Substitutions in a nanobody directed at an Xre family transcriptional regulator

The starting design was a 113-residue nanobody (VHH) modelled against a mostly helical face of a DNA-binding Xre family transcriptional regulator from Chitinophagaceae. All structures and effects on binding described here were computed by structure prediction, not measured in the laboratory.

Target sequence, possibly one domain of the protein: MEEYPIELQHMGARIRAIRKHRGLKLLDLEDSTGIFDSEISRIERGLVKVEVQTVYRIAKALGVEIKDIFDYNGPLPTSEK

Starting nanobody: EVQLVESGGGVVQPGGSLRLSCVASRIDISLYFMAWYRQTPGNQRDWLATILDDGNAFYADSVKGRFTVSRDNAKNTVYLQMNSLRPEDTALYYCRDLSNGYWGQGTLVTVSS

Residues are numbered sequentially along each chain, not by an antibody scheme. In CDR1, Tyr32 lay against target Ala17, and Phe33 against target Ala13, Arg16, Glu44 and Arg45. In CDR2, Asp53 formed salt bridges with target Arg16 and Lys20, Thr50 hydrogen-bonded to target Gln9, and Leu52 and Phe58 rested on target Arg45 and Leu47, respectively. In CDR3, Arg96 hydrogen-bonded to target His10, Asn73 and the Tyr72 backbone, while Leu98, Ser99 and Asn100 met target His10, Ala13 and Leu76, respectively. Framework Tyr37 hydrogen-bonded to target His10, and framework Trp47 contacted target Ile6.

(1) D54Y, in CDR2, was predicted to weaken binding greatly. Asp54 had only grazed target Arg45, yet the tyrosine variant could not be placed reliably on the target. So light a contact does not explain the loss, although removing a negative charge near arginine or adding a bulky ring may have contributed.

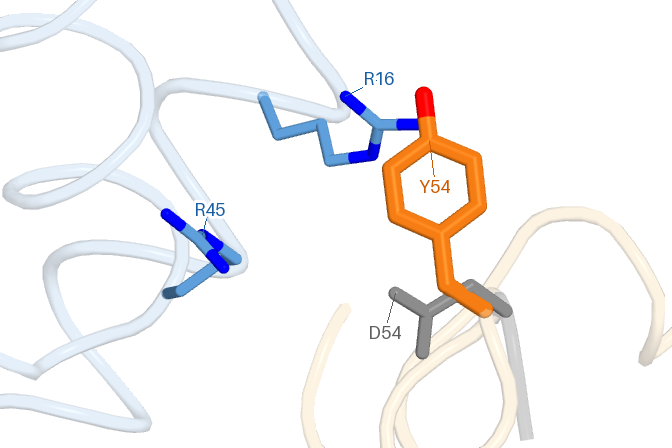
D54Y beside target Arg16 and Arg45, with the old side chain in gray, the new one in orange and target residues in blue. Here and below, any dashes link polar atoms that lie close in one sampled model; some don't hold up in repeat predictions, and the text doesn't count them.

(2) D53H, also in CDR2, gave a large predicted loss. Asp53 had lain against target Arg16 and paired with the charges of Arg16 and Lys20; with histidine, no dependable binding mode emerged. A mostly neutral imidazole probably could not replace a carboxylate at this basic patch.

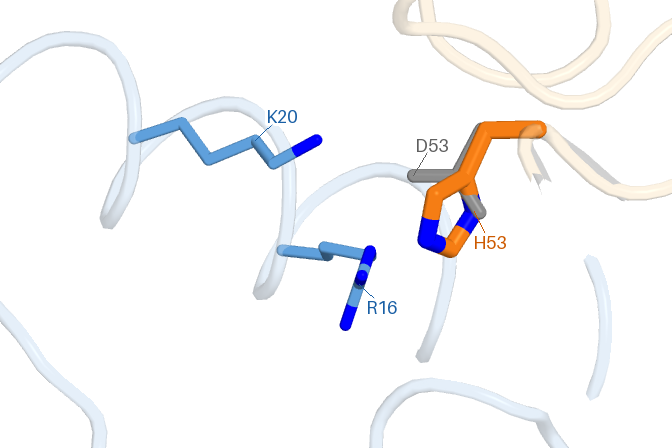
D53H laid onto the earlier design's pose, with target Arg16 and Lys20.

(3) D53Q was predicted to be very harmful. The variant's position on the target was uncertain. Glutamine can form hydrogen bonds but not the salt bridges that Asp53 made with target Arg16 and Lys20, which suggested that polarity alone was insufficient here.

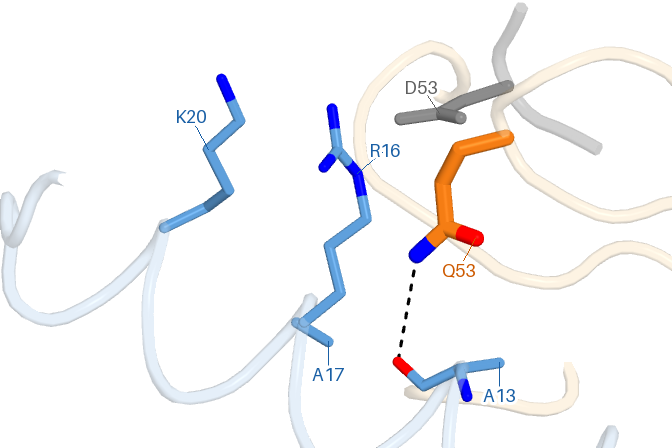
D53Q with target Ala13, Arg16, Ala17 and Lys20.

(4) L52R, in CDR2, was predicted to diminish binding sharply. Leu52 had rested on target Arg45, and the variant yielded no convincing complex. Leucine can lie along an arginine side chain without electrostatic cost, whereas another arginine may have been repelled.

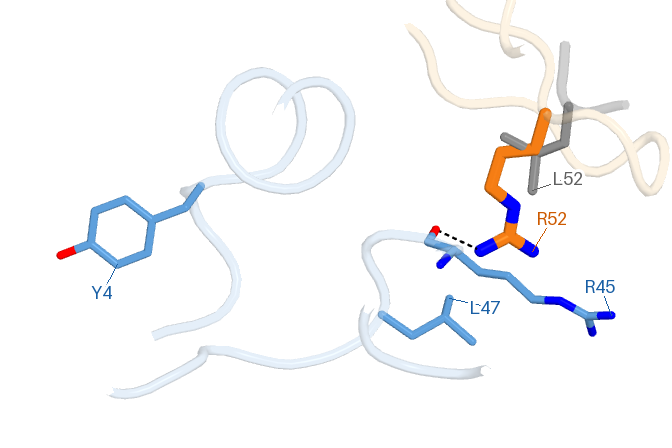
L52R near target Tyr4, Arg45 and Leu47.

(5) F58R, in CDR2, was predicted to strengthen binding, and this variant replaced the starting design as the current lead. Phe58 had made a nonpolar contact with target Leu47; Arg58 instead hydrogen-bonded to the backbone of target Arg45. This brought two positive charges close together, but the new bond apparently outweighed any repulsion.

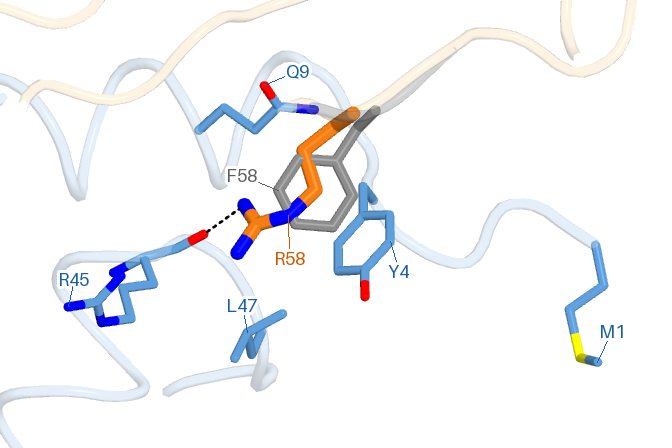
F58R among target Tyr4, Gln9, Arg45 and Leu47.

(6) D53P, made on the F58R background, produced a large predicted loss. No reliable pose was obtained once the carboxylate facing target Arg16 and Lys20 was gone. Proline may also have strained the loop, but lost charge was the simplest explanation shared with histidine and glutamine.

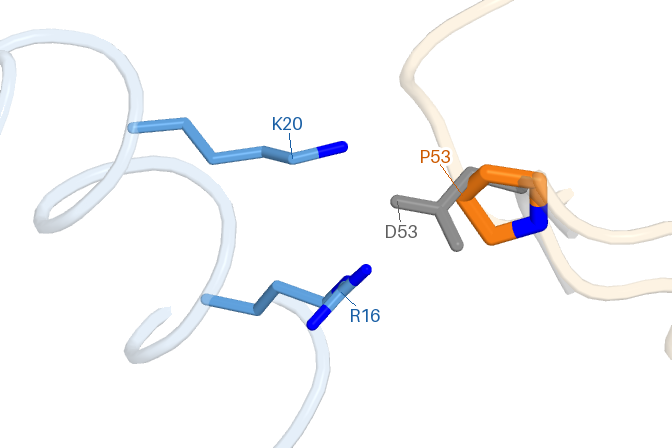
D53P superposed on the earlier design's pose, beside target Arg16 and Lys20.

(7) S99E, in CDR3, was predicted to weaken binding. Ser99 had contacted target Ala13 and hydrogen-bonded through its backbone to target Arg14. In a shifted pose, Glu99 lay against target Arg16 and formed salt bridges with it and Lys20. Binder Asp53 gained a salt bridge to target Arg45 but no longer packed against Arg16, and binder Tyr32 lost its contact with target Ala17 and a hydrogen bond to target His21. The new ion pairs apparently did not repay the rearrangement.

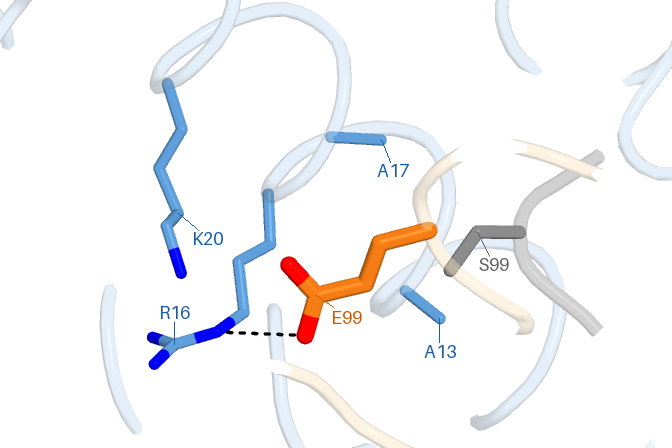
S99E with target Ala13, Arg16, Ala17 and Lys20.

(8) For S99Y, the prediction was a severe loss. The small Ser99 had sat close to target Ala13 and Arg14, and the tyrosine variant had no well-defined placement. There may have been too little room for an aromatic ring against this helix.

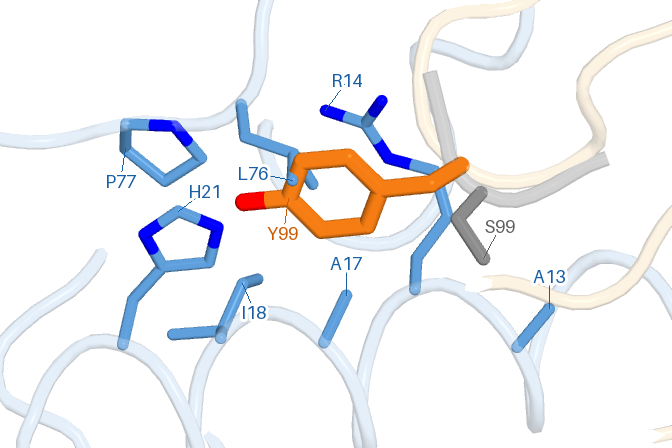
S99Y laid onto the earlier design's pose, near target Ala13, Arg14, Ala17, His21 and Leu76.

(9) G101R, in CDR3, was predicted to be very harmful. Gly101 had only skimmed target Tyr72 and Asn73, whereas Arg101 lay against target Asn73 and Gly74, and binder Leu98 gained contacts with target Gln9 and His10. However, binder Tyr32 lost its contacts with target Ala17 and His21, and binder Asp53 lost its salt bridge to target Lys20. Added bulk against the target loop seemed to come at the expense of more valuable interactions along the helix.

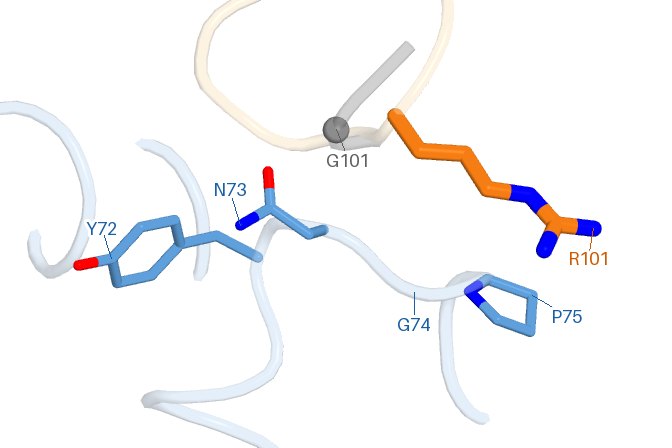
G101R beside target Tyr72, Asn73, Gly74 and Pro75.

(10) S99L was predicted to diminish binding greatly. Where serine had fitted against target Ala13 and Arg14, leucine left the complex poorly defined. Together with S99Y, this suggested that large, uncharged side chains did not suit the position.

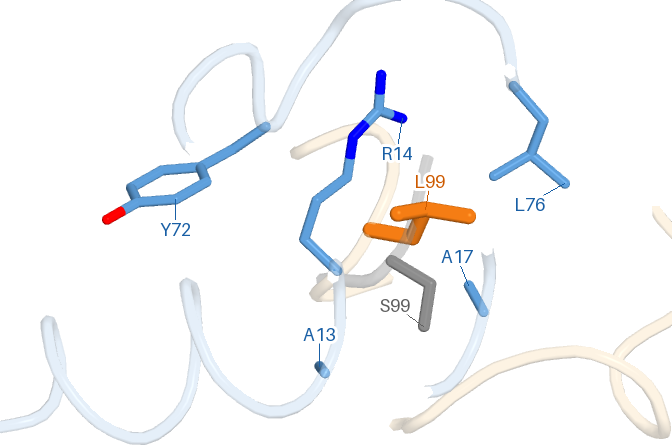
S99L among target Ala13, Arg14, Ala17, Tyr72 and Leu76.

(11) L52R, now made alongside the retained F58R, again gave a large predicted loss. Leu52 still rested on target Arg45 in the current lead, and the variant could not be positioned with any certainty. The same result on both backgrounds was consistent with charge repulsion.

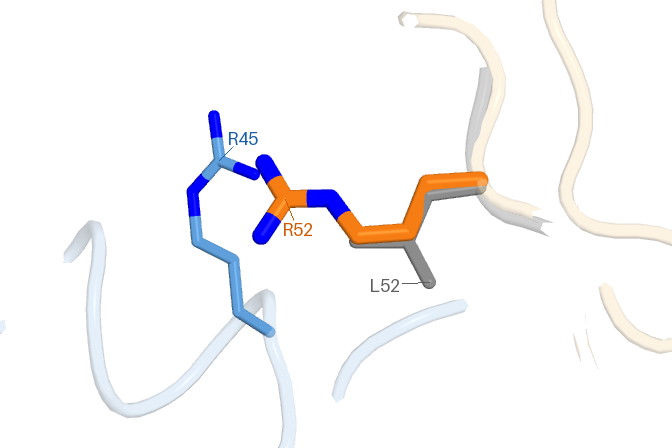
L52R superposed on the earlier design's pose, next to target Arg45.

(12) F33L, in CDR1, was predicted to weaken binding severely. Phe33 had covered target Ala13 and Arg16 in the current lead, and no trustworthy pose was found with leucine. Hydrophobicity alone appeared inadequate, perhaps because a branched side chain lacks the broad, flat face of the ring.

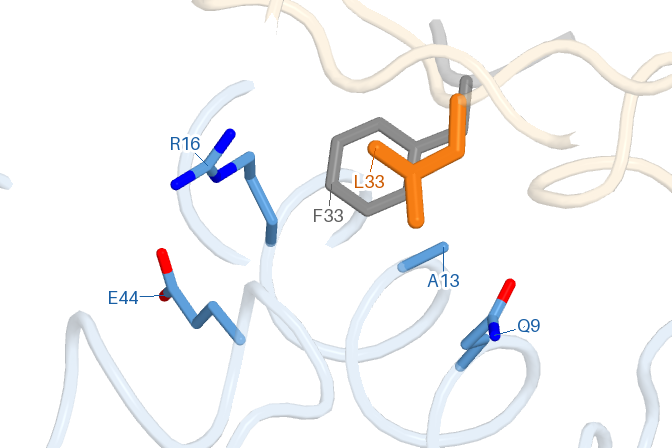
F33L with target Gln9, Ala13, Arg16 and Glu44.

(13) S99D was predicted to boost binding, making F58R+S99D the current lead. The pose shifted, and the serine's contacts with target Ala13 and Arg14 gave way to packing against target Arg16 and salt bridges with Arg16 and Lys20. The backbone of binder Leu31 gained a hydrogen bond to target Arg16, binder Tyr37 switched its hydrogen bond from target His10 to Asn73, and binder Trp47 settled against target His10. Binder Tyr32 lost its contacts with target Ala17 and His21. Glutamate had formed the same salt bridges yet fared worse, so charge was not the whole explanation; the shorter aspartate may have allowed a better fit around them.

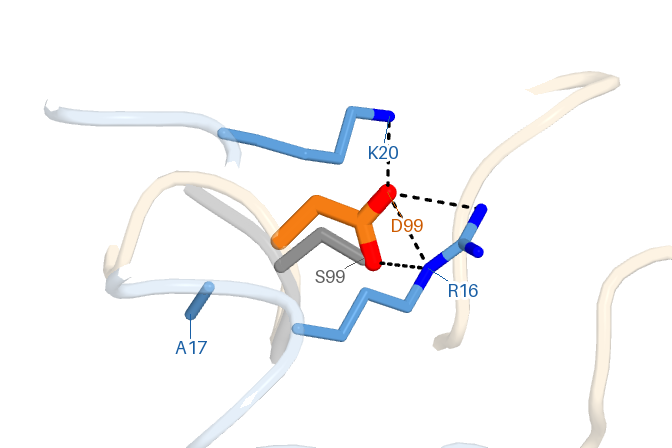
S99D with target Arg16, Ala17 and Lys20, the old binder laid onto the new pose.

(14) R58L brought a large predicted loss. In the shifted pose, Arg58 had hydrogen-bonded to the backbone of target Tyr4 and lain along target Ile6 and Gln9. Leucine kept the packing but could not make the hydrogen bond. A salt bridge between binder Lys64 and target Glu2 also disappeared, although binder Asp53 gained one with target Arg16. The polar tip of arginine thus seemed important for holding the target's N-terminal segment.

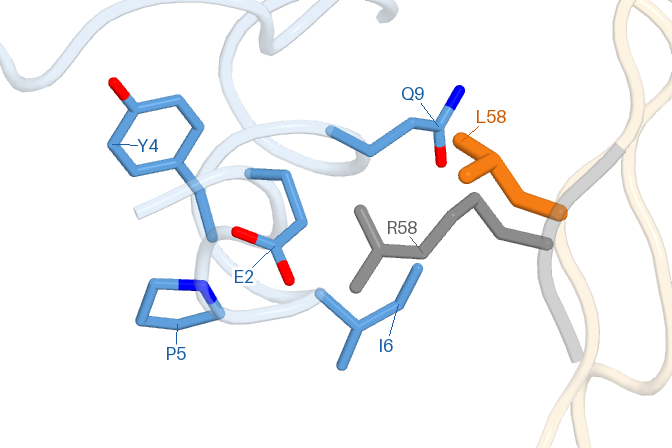
R58L near target Glu2, Tyr4, Ile6 and Gln9.

(15) F33Y was predicted to be highly harmful. Phe33 now sat against target Ala13, Arg16 and Arg45, and adding just a hydroxyl left no credible binding mode. The site may have been too tight for that group, or may have buried it without a hydrogen-bond partner.

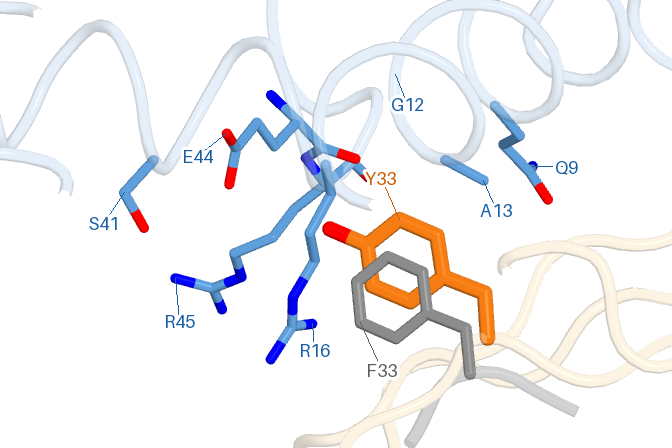
F33Y among target Gly12, Ala13, Arg16, Ser41, Glu44 and Arg45.

(16) With F33E, binding was predicted to weaken greatly. The ring that had met target Ala13, Arg16 and Arg45 was removed, and the nanobody's placement became uncertain. Despite the neighbouring arginines, a carboxylate apparently could not stand in for aromatic packing, and target Glu44 may also have repelled it.

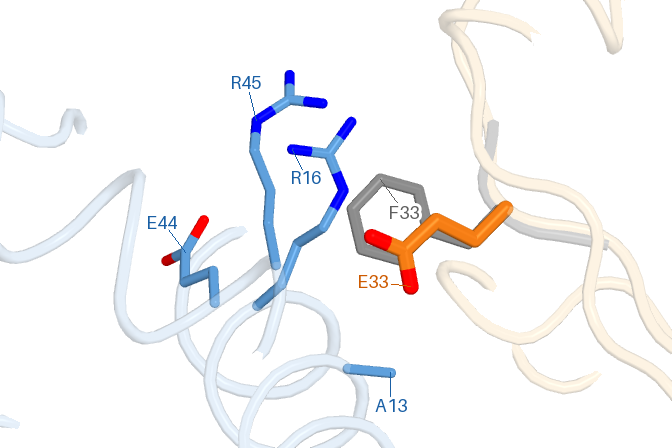
F33E laid onto the earlier design's pose, with target Ala13, Arg16, Glu44 and Arg45.

(17) Y32Q, in CDR1, was predicted to be helpful, and Y32Q+F58R+S99D became the current lead. Since the pose had shifted, Tyr32 had made only glancing contact with target Lys20; Gln32 formed a hydrogen bond to it. A flexible amide was probably better placed than the ring to engage the lysine's amino group.

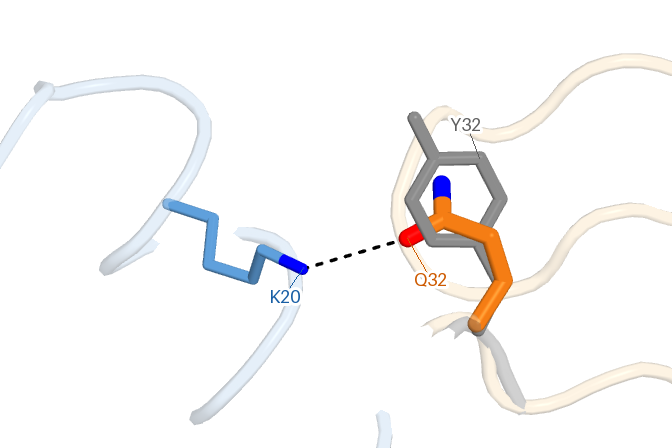
Y32Q beside target Lys20.

(18) L98Q, in CDR3, was predicted to diminish binding and was not retained. Both leucine and glutamine made only marginal contact with target Ala13 and Ala17, so the local contacts did not explain the result. Elsewhere, binder Arg58 lost its packing against target Ile6, suggesting an indirect effect.

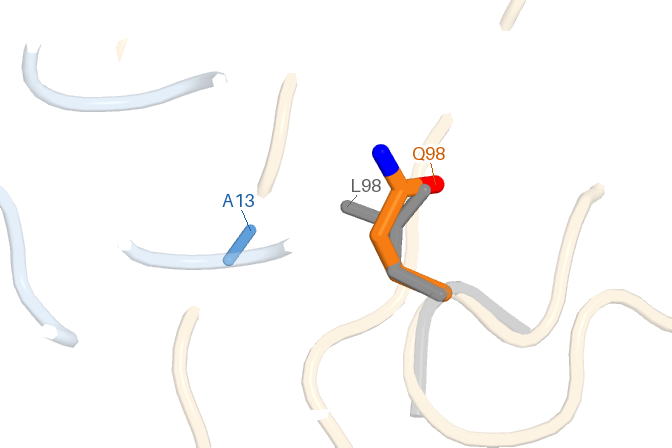
L98Q next to target Ala13.

The best design overall was Y32Q+F58R+S99D, which showed a large predicted gain over the starting nanobody and a confidently modelled interface.

Final sequence: EVQLVESGGGVVQPGGSLRLSCVASRIDISLQFMAWYRQTPGNQRDWLATILDDGNARYADSVKGRFTVSRDNAKNTVYLQMNSLRPEDTALYYCRDLDNGYWGQGTLVTVSS

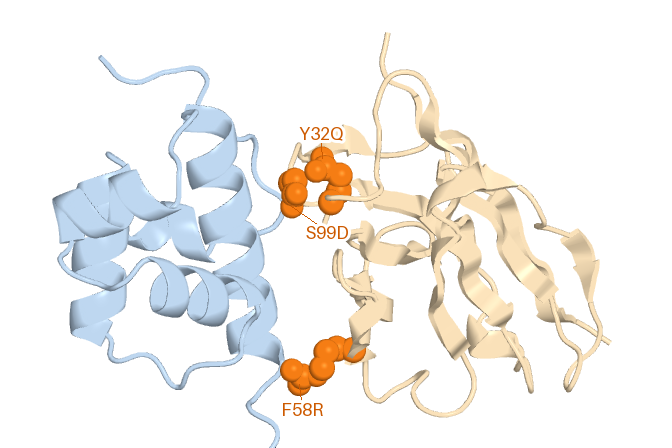
The whole final complex, with the target in pale blue, the binder in pale orange and side chains that differ from the start as orange spheres.

Taken together, the predictions favored a binder that met the target's basic Arg16, Lys20 and Arg45 with an aromatic ring flanked by acidic side chains. Binder position 33 called for phenylalanine, against target Ala13, Arg16 and Arg45. Position 99 was best served by aspartate, paired with target Arg16 and Lys20, and in the resulting pose position 32 suited a glutamine that hydrogen-bonded to the same lysine. Binder Asp53 and Asp54 both formed salt bridges with target Arg45 in the final model, while binder Leu52 lay against it. Toward the target's acidic N terminus, the preference was for arginine at binder position 58, which ultimately paired with target Glu3, bonded to the Tyr4 backbone and rested along Ile6 and Gln9. Binder Trp47, Arg96 and the Leu31 backbone also contributed contacts, but these positions were never varied.

The predictions disfavored removing the negative charge at binder position 53 or 54, placing arginine at 52 or 101, and using leucine at 58 or glutamine at 98. They also argued against bulky, uncharged residues at 99 and against leucine or glutamate at 33. Even close relatives, tyrosine for phenylalanine at 33 and glutamate for aspartate at 99, fared worse, suggesting that this surface required a match in size and shape as well as in charge.